# Tuning an antibody against a FeoA-like protein

The target, a ferrous iron transporter FeoA-like domain-containing protein: MTTQPHQRTHGHGAPQRMKLTELPTGASGRVCELSGKVEVCQRLREMGFCESAVVDKISGRHTLLCQLCGVRVALSSVAAQHIVVEPIRGAAGRAA

The starting binder, an antibody Fv: VH: QVQLVQSGAEVKKPGASVKVSCKASGYTSTNLNMNWMRQAPGQGLEWMGWIDEDLDVVTYADKFQGRVTFTLDTSISTAYMELSRLRSDDTAVYYCARGYYGSSPFDLEKWGQGTLVTVSS VL: DVVMTQSPLSLPVTLGQPASISCRSSQSLLNSDGKNLLHWYLQKPGQSPQLLIYLASERLWGVPDRFSGSGSGTDFTLKISRVEAEDVGVYYCMQRRKPPLTFGQGTKLEIK

Co-folded model of the target and the binder:
Amino acid sequence: MTTQPHQRTHGHGAPQRMKLTELPTGASGRVCELSGKVEVCQRLREMGFCESAVVDKISGRHTLLCQLCGVRVALSSVAAQHIVVEPIRGAAGRAA
Amino acid sequence: QVQLVQSGAEVKKPGASVKVSCKASGYTSTNLNMNWMRQAPGQGLEWMGWIDEDLDVVTYADKFQGRVTFTLDTSISTAYMELSRLRSDDTAVYYCARGYYGSSPFDLEKWGQGTLVTVSS
Amino acid sequence: DVVMTQSPLSLPVTLGQPASISCRSSQSLLNSDGKNLLHWYLQKPGQSPQLLIYLASERLWGVPDRFSGSGSGTDFTLKISRVEAEDVGVYYCMQRRKPPLTFGQGTKLEIK
């Protein structure tokens, strides 16, 4: 049984959407969607996880540490499961 | 009778740390959350970040990341801000503030009285 | 970061006359729910800031109706229809659309 979530059939391949919890440490993603109750989504947007925001994942142990534009955010993995991102191909953990 | 009461003024030397407290009272919600701002003498307001108990979230403005730490003591309804490696340009009045019940935490409706921190050699 | 620019920075006003303060943001403050996430604060001499107007145009309970806010997107205005002595202080606009929260430079209102 492989631990790899998906295997691309093309050189670059189209980015897959994934939960922020699934984004590899050191990678960047663009927020595509927020899931869950309206109140949770509203708070996540107020924290900077709005649509198209770029998120750099710094660490992902039991608490995720992320860099957004202008702020550094620590959040629980439970909260992070509500954030869906599209990985940014070719970025080294910083996207403009 | 909602109140935010901050600790008293402090005088510090460069290189030291300061820890400012902000006690919340009169709130009907059990969730403790707090914004921190500062205002240098004769200058405008700067947001330093925010902490929330229920969401288990801490957010720091990039300018302060690495030097500031927010903590909570929920048993006494108190938020703390600690700023390390102080410099003379950290001289400011430091404020805690939060939203009121049923509003956004970022509405900054209720403010503490402010804590003057003076950093001088 | 969203830059907030106020004008004027100094506003001497004759008692009983109107006053107007402009605030411009570098990005739209209009939220997906149609609300402008822009607030106005007054800091009276020696005091903490106090909220006057939230969501661009909504007066906080207890704020006199001579204060009004208007605008949308990137351009906002605070008006005082008849300035009173207790209106003296520094007025700040603040955006909460997008962290970090940012304030205008302040407008110092004085009675001349």
């Amino acid at each position: 049984m492989t631990t790899q979530p998906h295997q691309r059939t093309h050189g670059h391949g189209a980015p897959q959407r994934m939960k922020l919890t699934e984004l590899p440490t050191g990678a960047s993603g663009r927020v595509c969607e927020l899931s869950g109750k309206v109140e949770v989504c509203q708070r996540l947007r107020e924290m900077g996880f709005c649509e198209s925001a770029v998120v750099d994942k710094i660490s992902g142990r039991h608490t995720l540490l992320c860099q957004l534009c202008g702020v550094r955010v620590a959040l629980s993995s439970v909260a992070a499961q509500h954030i869906v991102v599209e990985p940014i191909r070719g970025a080294a953990g910083r996207a403009a | 009778q909602v109140q935010l009461v901050q600790s008293g003024a402090e005088v510090k030397k460069p290189g030291a740390s300061v820890k400012v407290s902000c006690k919340a009272s009169g709130y009907t919600s059990t969730n403790l959350n707090m914004n921190w701002m500062r205002q240098a003498p004769g200058q405008g307001l700067e947001w330093m970040g925010w902490i929330d108990e229920d969401l288990d979230v801490v957010t720091y403005a990039d300018k302060f990341q690495g030097r500031v730490t927010f903590t909570l003591d929920t048993s006494i309804s108190t938020a703390y801000m600690e700023l390390s490696r102080l410099r003379s340009d950290d001289t400011a009045v430091y404020y805690c503030a939060r939203g009121y019940y049923g509003s956004s935490p970022f509405d900054l409706e209720k403010w503490g009285q402010g804590t003057l921190v003076t950093v001088s050699s | 970061d969203v830059v907030m620019t106020q004008s004027p920075l100094s506003l001497p006003v004759t008692l009983g006359q109107p006053a107007s303060i402009s605030c411009r943001s570098s990005q739209s403050l209009l939220n997906s729910d149609g609300k402008n996430l822009l607030h106005w604060y007054l800091q009276k001499p020696g005091q903490s800031p106090q909220l006057l107007i939230y969501l661009a145009s909504e007066r906080l309970w207890g704020v006199p109706d001579r204060f009004s806010g208007s605008g949308s997107g990137t351009d906002f205005t605070l008006k005082i229809s008849r300035v009173e002595a207790e209106d003296v202080g520094v007025y700040y606009c603040m955006q909460r659309r997008k962290p970090p929260l940012t304030f205008g430079q302040g407008t110092k209102l004085e009675i001349k």

The site combines a target helix bearing Arg43, Glu46 and Met47 with a strand running from Val71 to Ser76. Heavy-chain CDR-H2 and the adjoining framework pair with that strand, backbone to backbone, while CDR-H3 and light-chain CDR-L3 meet the helix. Residues are numbered sequentially along each chain, without an antibody numbering scheme.

All structures and binding effects here are computed; none are measured.

## Trial 1: Heavy-chain S104H

Heavy-chain Ser104 hydrogen-bonds to target Glu46. After S104H, is the binder predicted to bind more or less avidly?

Result: Far less avidly, it seems. No reliable bound structure emerges, so contacts cannot explain the drop. The starting design remains the current lead.

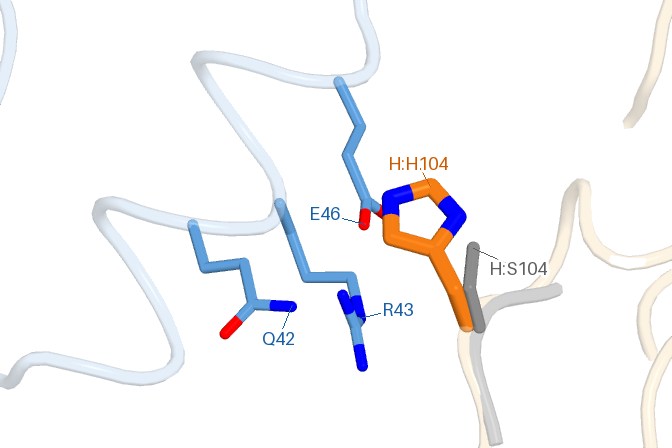
Heavy-chain S104H is overlaid on the earlier pose, with the old side chain gray, the new one orange, and target Gln42, Arg43 and Glu46 blue. In every panel, a dashed line is a polar contact in that particular model; the description keeps to bonds found in a majority of the models.

## Trial 2: Heavy-chain G102D

Heavy-chain Gly102, in CDR-H3, has no lasting contact with the target. Would G102D strengthen the predicted grip?

Result: Yes, predicted binding strengthens, and this becomes the current lead. Asp102 makes no lasting contact either. It may restrain the loop or complement the charge of target Arg43.

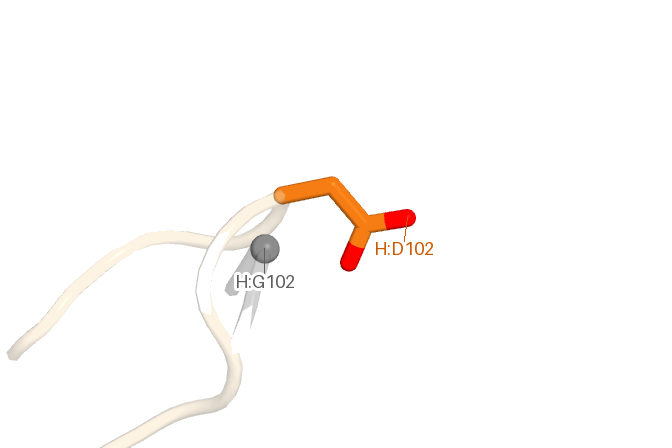
Heavy-chain G102D appears with no target residue near enough to draw.

## Trial 3: Heavy-chain Y100L/S104H

In CDR-H3, Tyr100 has no consistent target partner, while Ser104 bonds to target Glu46. If we swap in Y100L/S104H, does the modelled binder hold on any differently?

Result: Yes, it is predicted to lose hold. Leu100 finds no partner, and His104 only grazes Glu46. Heavy-chain Pro105 leaves target Arg43 and light-chain Pro99 leaves target Gly48. A new salt bridge from heavy-chain Asp52 to Arg43 apparently cannot compensate.

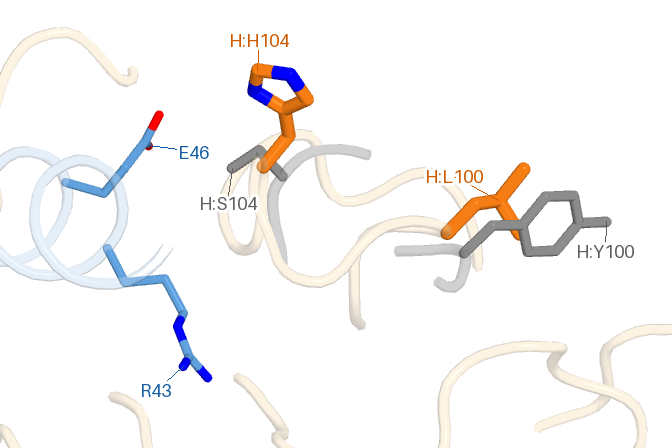
Heavy-chain Y100L/S104H is shown with target Arg43 and Glu46.

## Trial 4: Heavy-chain S104H

The current lead carries heavy-chain Asp102, and its Ser104 still bonds to target Glu46. If you tried S104H alone here, what would you anticipate?

Result: A predicted decline. The hydrogen bond and the same two proline contacts disappear, along with heavy-chain Asp62's packing against target Val71. Histidine's ring probably needs more room than this spot offers.

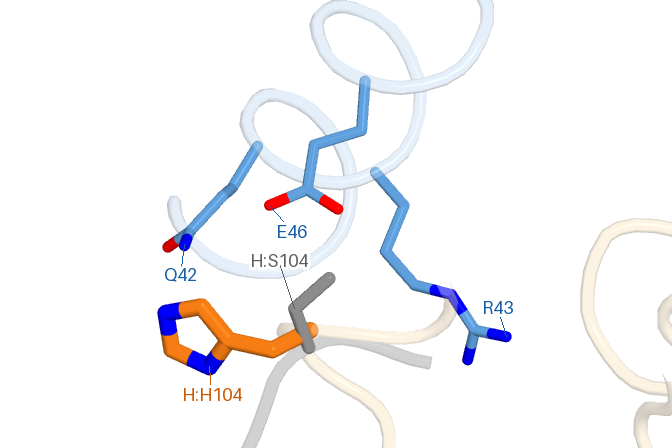
Heavy-chain S104H is shown with target Gln42, Arg43 and Glu46.

## Trial 5: Heavy-chain S103A/S104H

The backbone of heavy-chain Ser103 hydrogen-bonds to target Arg43, beside Ser104's bond to Glu46. After S103A/S104H, is modelled binding more or less avid?

Result: Less avid, by prediction. Ala103 merely brushes target Gln42 and Glu46, and His104 skims Glu46. The Asp52 salt bridge returns and both proline contacts vanish again, suggesting that a smaller neighbour does not make room for histidine.

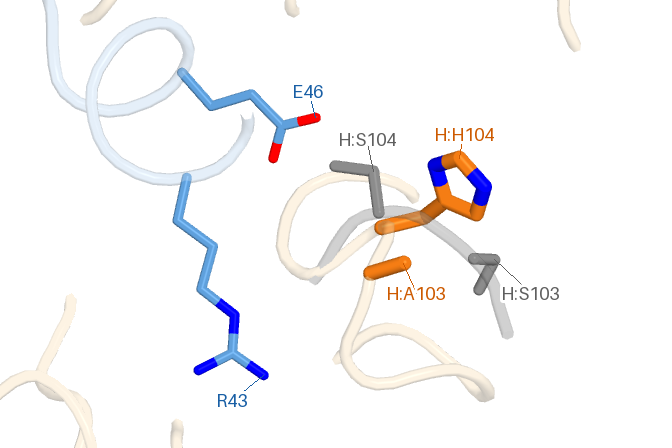
Heavy-chain S103A/S104H is shown with target Arg43 and Glu46.

## Trial 6: Heavy-chain V57A

Heavy-chain Val57, in CDR-H2, rests against target Met47 and Leu75. Would V57A strengthen the computed grip?

Result: Yes, computed binding strengthens, and V57A joins the current lead. Ala57 keeps only Leu75, but heavy-chain Leu55 gains a backbone hydrogen bond to target Ser76, and heavy-chain Val58 settles against target Ala74. The smaller side chain likely lets the strands draw closer.

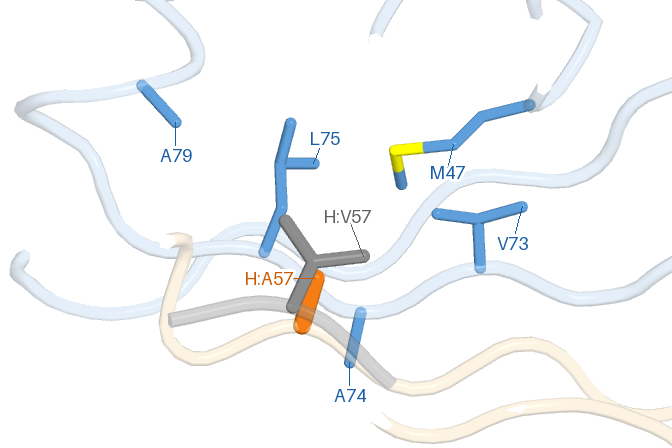
Heavy-chain V57A is shown with target Met47, Ala74 and Leu75.

## Trial 7: Heavy-chain L55I/light-chain R96K

Heavy-chain Leu55 touches target Arg43 and Ala79 and bonds twice to Ser76. Light-chain Arg96 forms a salt bridge with target Glu46. If we swap in L55I/R96K, does the predicted hold change?

Result: Yes, the predicted hold loosens. Ile55 trades Arg43 for Met47 and loses its backbone pairing with Ser76, while the shorter Lys96 scarcely reaches Glu46. Either mutation could be responsible.

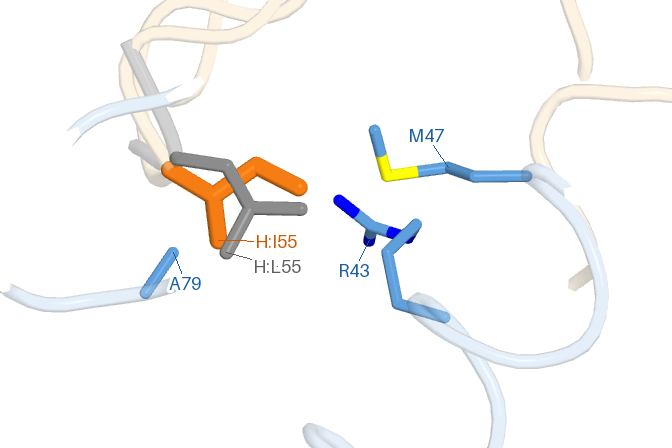
Heavy-chain L55I is shown with target Arg43, Met47 and Ala79.

## Trial 8: Heavy-chain L55W

Heavy-chain Leu55 reaches from CDR-H2 to target Arg43 and Ala79. If you tried L55W, what would you expect?

Result: Essentially no predicted change, so the current lead stays. Trp55 adds target Val40, Leu44 and Met47, but heavy-chain Trp50 loses Arg43 and heavy-chain Asp56 loses its backbone pairing with target Ser76. The gains and losses may cancel.

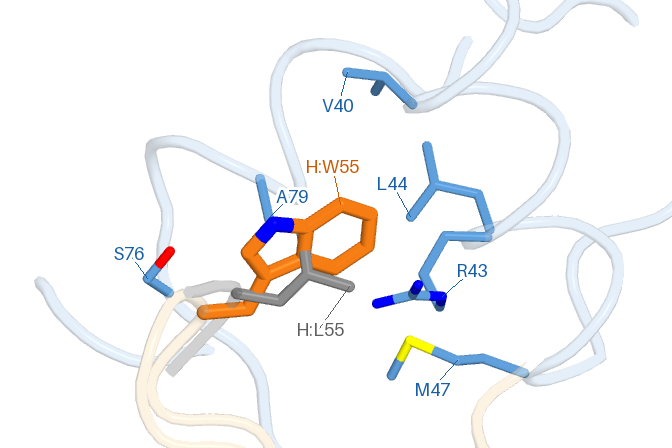
Heavy-chain L55W is shown with target Val40, Arg43, Leu44, Met47, Ser76 and Ala79.

## Trial 9: Heavy-chain W50V/light-chain P99A

Heavy-chain Trp50 lies against target Arg43 and Met47, and light-chain Pro99 against target Met47, Gly48 and Val71. After W50V/P99A, is computed binding more or less avid?

Result: Apparently neither; the prediction is about level, and the current lead stays. Val50 keeps Met47, Ala99 makes only glancing contacts, and heavy-chain Ser104 loses its hydrogen bond. New heavy-chain contacts may compensate: Asp54 forms a salt bridge with target Arg43, while Asp52 and Leu55 meet target Met47 and Leu44, respectively.

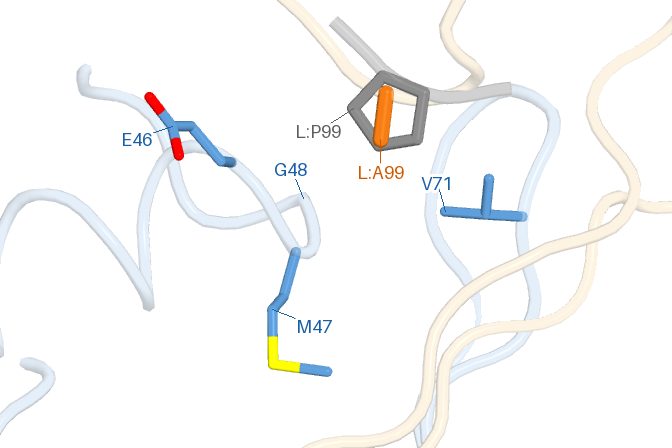
Light-chain P99A is shown with target Glu46, Met47, Gly48 and Val71.

## Trial 10: Heavy-chain N33S/A57V

Heavy-chain Asn33, in CDR-H1, has no persistent target contact, while Ala57 touches target Leu75. Would N33S/A57V strengthen the modelled grip?

Result: No, the modelled grip weakens greatly. Val57 regains target Met47 and light-chain Pro99 picks up target Glu46, but heavy-chain Leu55's extra bond to Ser76 goes. Undoing V57A plausibly hurts, though Ser33 may contribute without engaging the target.

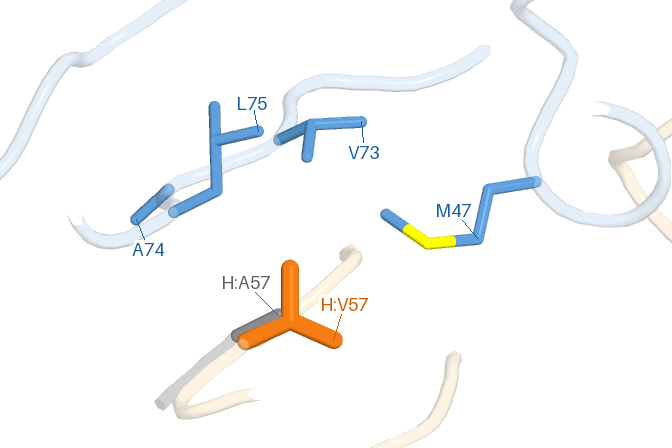
Heavy-chain A57V is shown with target Met47, Val73, Ala74 and Leu75.

## Trial 11: Heavy-chain L55S/light-chain P99I

Heavy-chain Leu55 leans on target Arg43 and Ala79, and light-chain Pro99 on target Met47, Gly48 and Val71. If we swap in L55S/P99I, is the binder expected to hold on differently?

Result: Yes, its predicted hold is far weaker. No dependable bound arrangement emerges. Serine may give up nonpolar packing, isoleucine may crowd the target, or both.

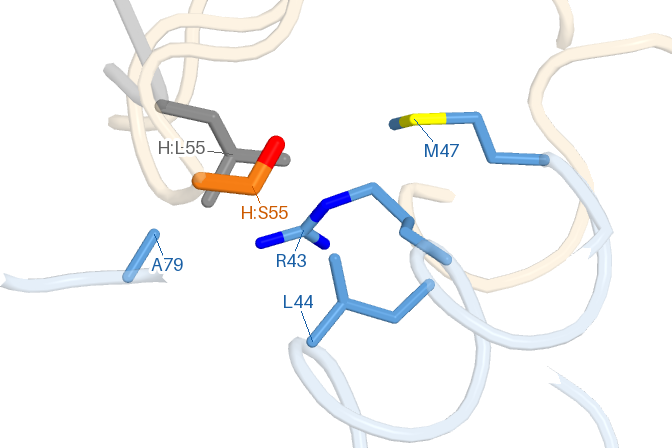
Heavy-chain L55S is shown with target Arg43, Leu44, Met47 and Ala79.

## Trial 12: Heavy-chain L55T

Heavy-chain Leu55 spans target Arg43 and Ala79 while its backbone holds Ser76. If you tried L55T, what would you anticipate?

Result: A steep predicted decline. Thr55 keeps Ala79 and Ser76 but loses Arg43. Heavy-chain Asp56 also loses its Ser76 pairing, and Val58 its packing against target Ala74. A short, polar, β-branched side chain seems ill suited to bridging helix and strand.

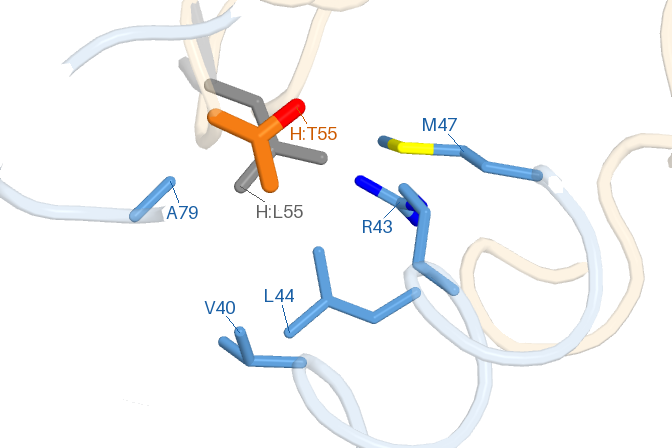
Heavy-chain L55T is shown with target Val40, Arg43, Leu44, Met47 and Ala79.

## Trial 13: Light-chain P99N

Light-chain Pro99, in CDR-L3, nestles against target Met47, Gly48 and Val71. After P99N, is predicted binding more or less avid?

Result: Far less avid, the prediction suggests. The bound structure is too uncertain to read, but a polar amide probably suits this nonpolar patch less well than proline or alanine.

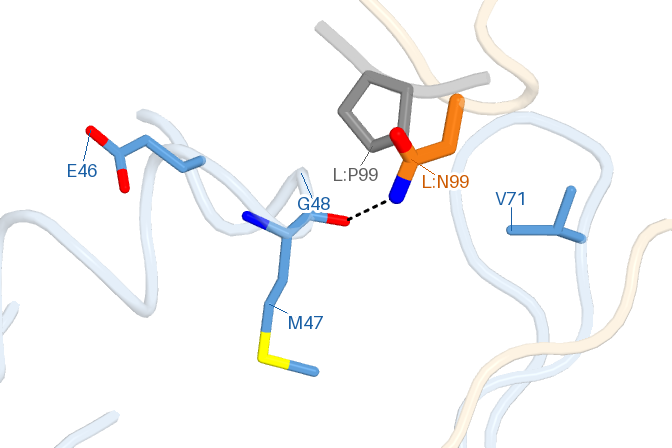
Light-chain P99N is shown with target Glu46, Met47, Gly48 and Val71.

## Trial 14: Heavy-chain A57M

Heavy-chain Ala57 contacts only target Leu75. Would A57M strengthen the computed grip?

Result: No, the computed grip weakens. Met57 adds target Met47, Phe49 and Val73, and other heavy-chain residues gain packing too. Yet the Ser76 bond and Ala74 contact that arrived with alanine disappear. Close strand pairing seems to matter more than extra packing.

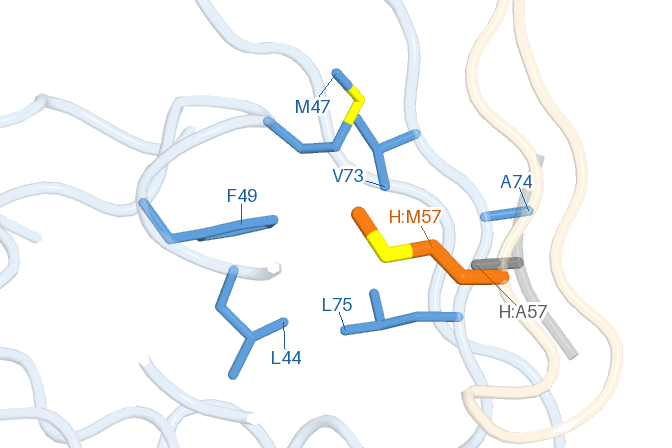
Heavy-chain A57M is shown with target Met47, Phe49, Val73 and Leu75.

## Trial 15: Heavy-chain L55M/light-chain D33E

Heavy-chain Leu55 contacts target Arg43, Ser76 and Ala79, while light-chain Asp33, in CDR-L1, has no regular target partner. If we swap in L55M/D33E, does the modelled hold change?

Result: Yes, the binder is predicted to hold on better, and both mutations enter the current lead. Met55 keeps Arg43 and one Ser76 bond and trades Ala79 for target Leu44, while Glu33 remains unengaged. Flexible methionine may fit the helix better, but neither mutation is tested alone.

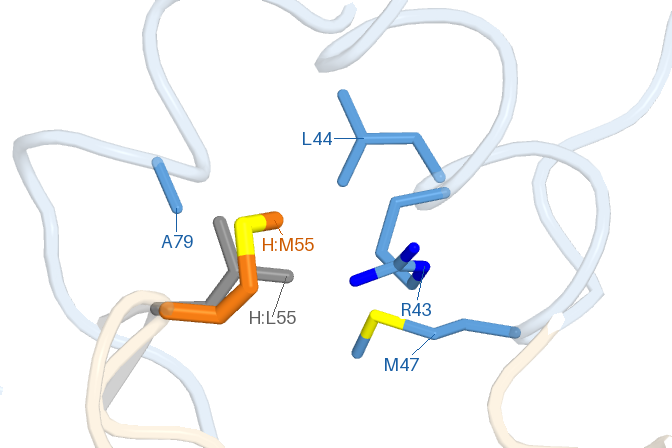
Heavy-chain L55M is shown with target Arg43, Leu44, Met47 and Ala79.

## Trial 16: Heavy-chain T59Y

Heavy-chain Thr59, in CDR-H2, sits against target Val71 and Val73. If you tried T59Y, what would you expect?

Result: A large predicted decline, so the current lead stays. There is no trustworthy bound structure to inspect, but tyrosine's bulk may push the paired strands apart.

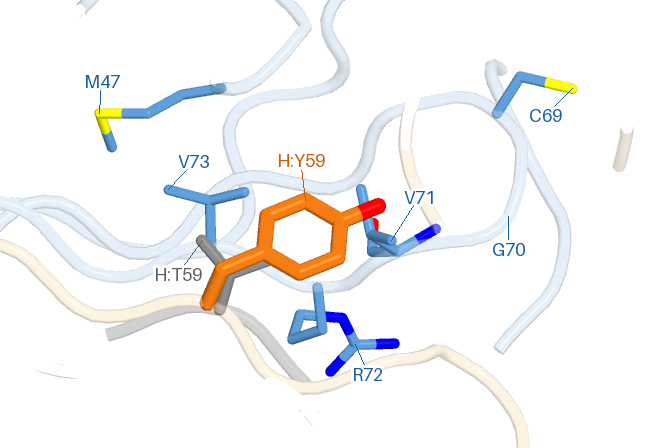
Heavy-chain T59Y is overlaid on the earlier pose beside target Met47, Val71, Arg72 and Val73.

## What this target wants from a binder

The best design carries heavy-chain L55M/V57A/G102D and light-chain D33E, and is predicted to bind far better than the start.

Its sequence: VH: QVQLVQSGAEVKKPGASVKVSCKASGYTSTNLNMNWMRQAPGQGLEWMGWIDEDMDAVTYADKFQGRVTFTLDTSISTAYMELSRLRSDDTAVYYCARGYYDSSPFDLEKWGQGTLVTVSS VL: DVVMTQSPLSLPVTLGQPASISCRSSQSLLNSEGKNLLHWYLQKPGQSPQLLIYLASERLWGVPDRFSGSGSGTDFTLKISRVEAEDVGVYYCMQRRKPPLTFGQGTKLEIK

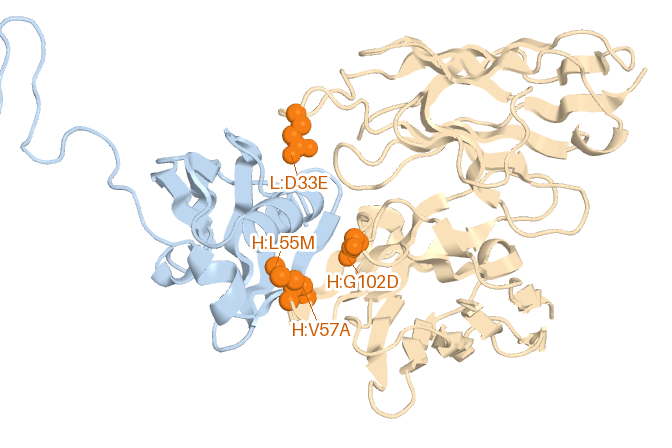
The final complex shows the target in pale blue and the binder in pale orange, with side chains that differ from the start as orange spheres.

Along the target strand, the predictions favor close backbone pairing: heavy-chain Asp56, Val58, Tyr60 and Asp62 bond to target Ser76, Ala74, Arg72 and the adjoining Gly70. Compact side chains appear to support this, with alanine preferred to valine or methionine at heavy-chain 57, and threonine to tyrosine at 59.

Against the helix, they favor a nonpolar side chain with reach at heavy-chain 55, such as methionine or leucine, with tryptophan tolerated. Heavy-chain Ser104 and light-chain Arg96 engage target Glu46, although serine's small size may matter more than its hydrogen bond. Light-chain Pro99 covers the patch around target Met47, and aspartate at heavy-chain 102 helps without lasting contact.

The predictions disfavor histidine at heavy-chain 104, short polar residues at heavy-chain 55, asparagine at light-chain 99, and added bulk that disturbs the strand pairing.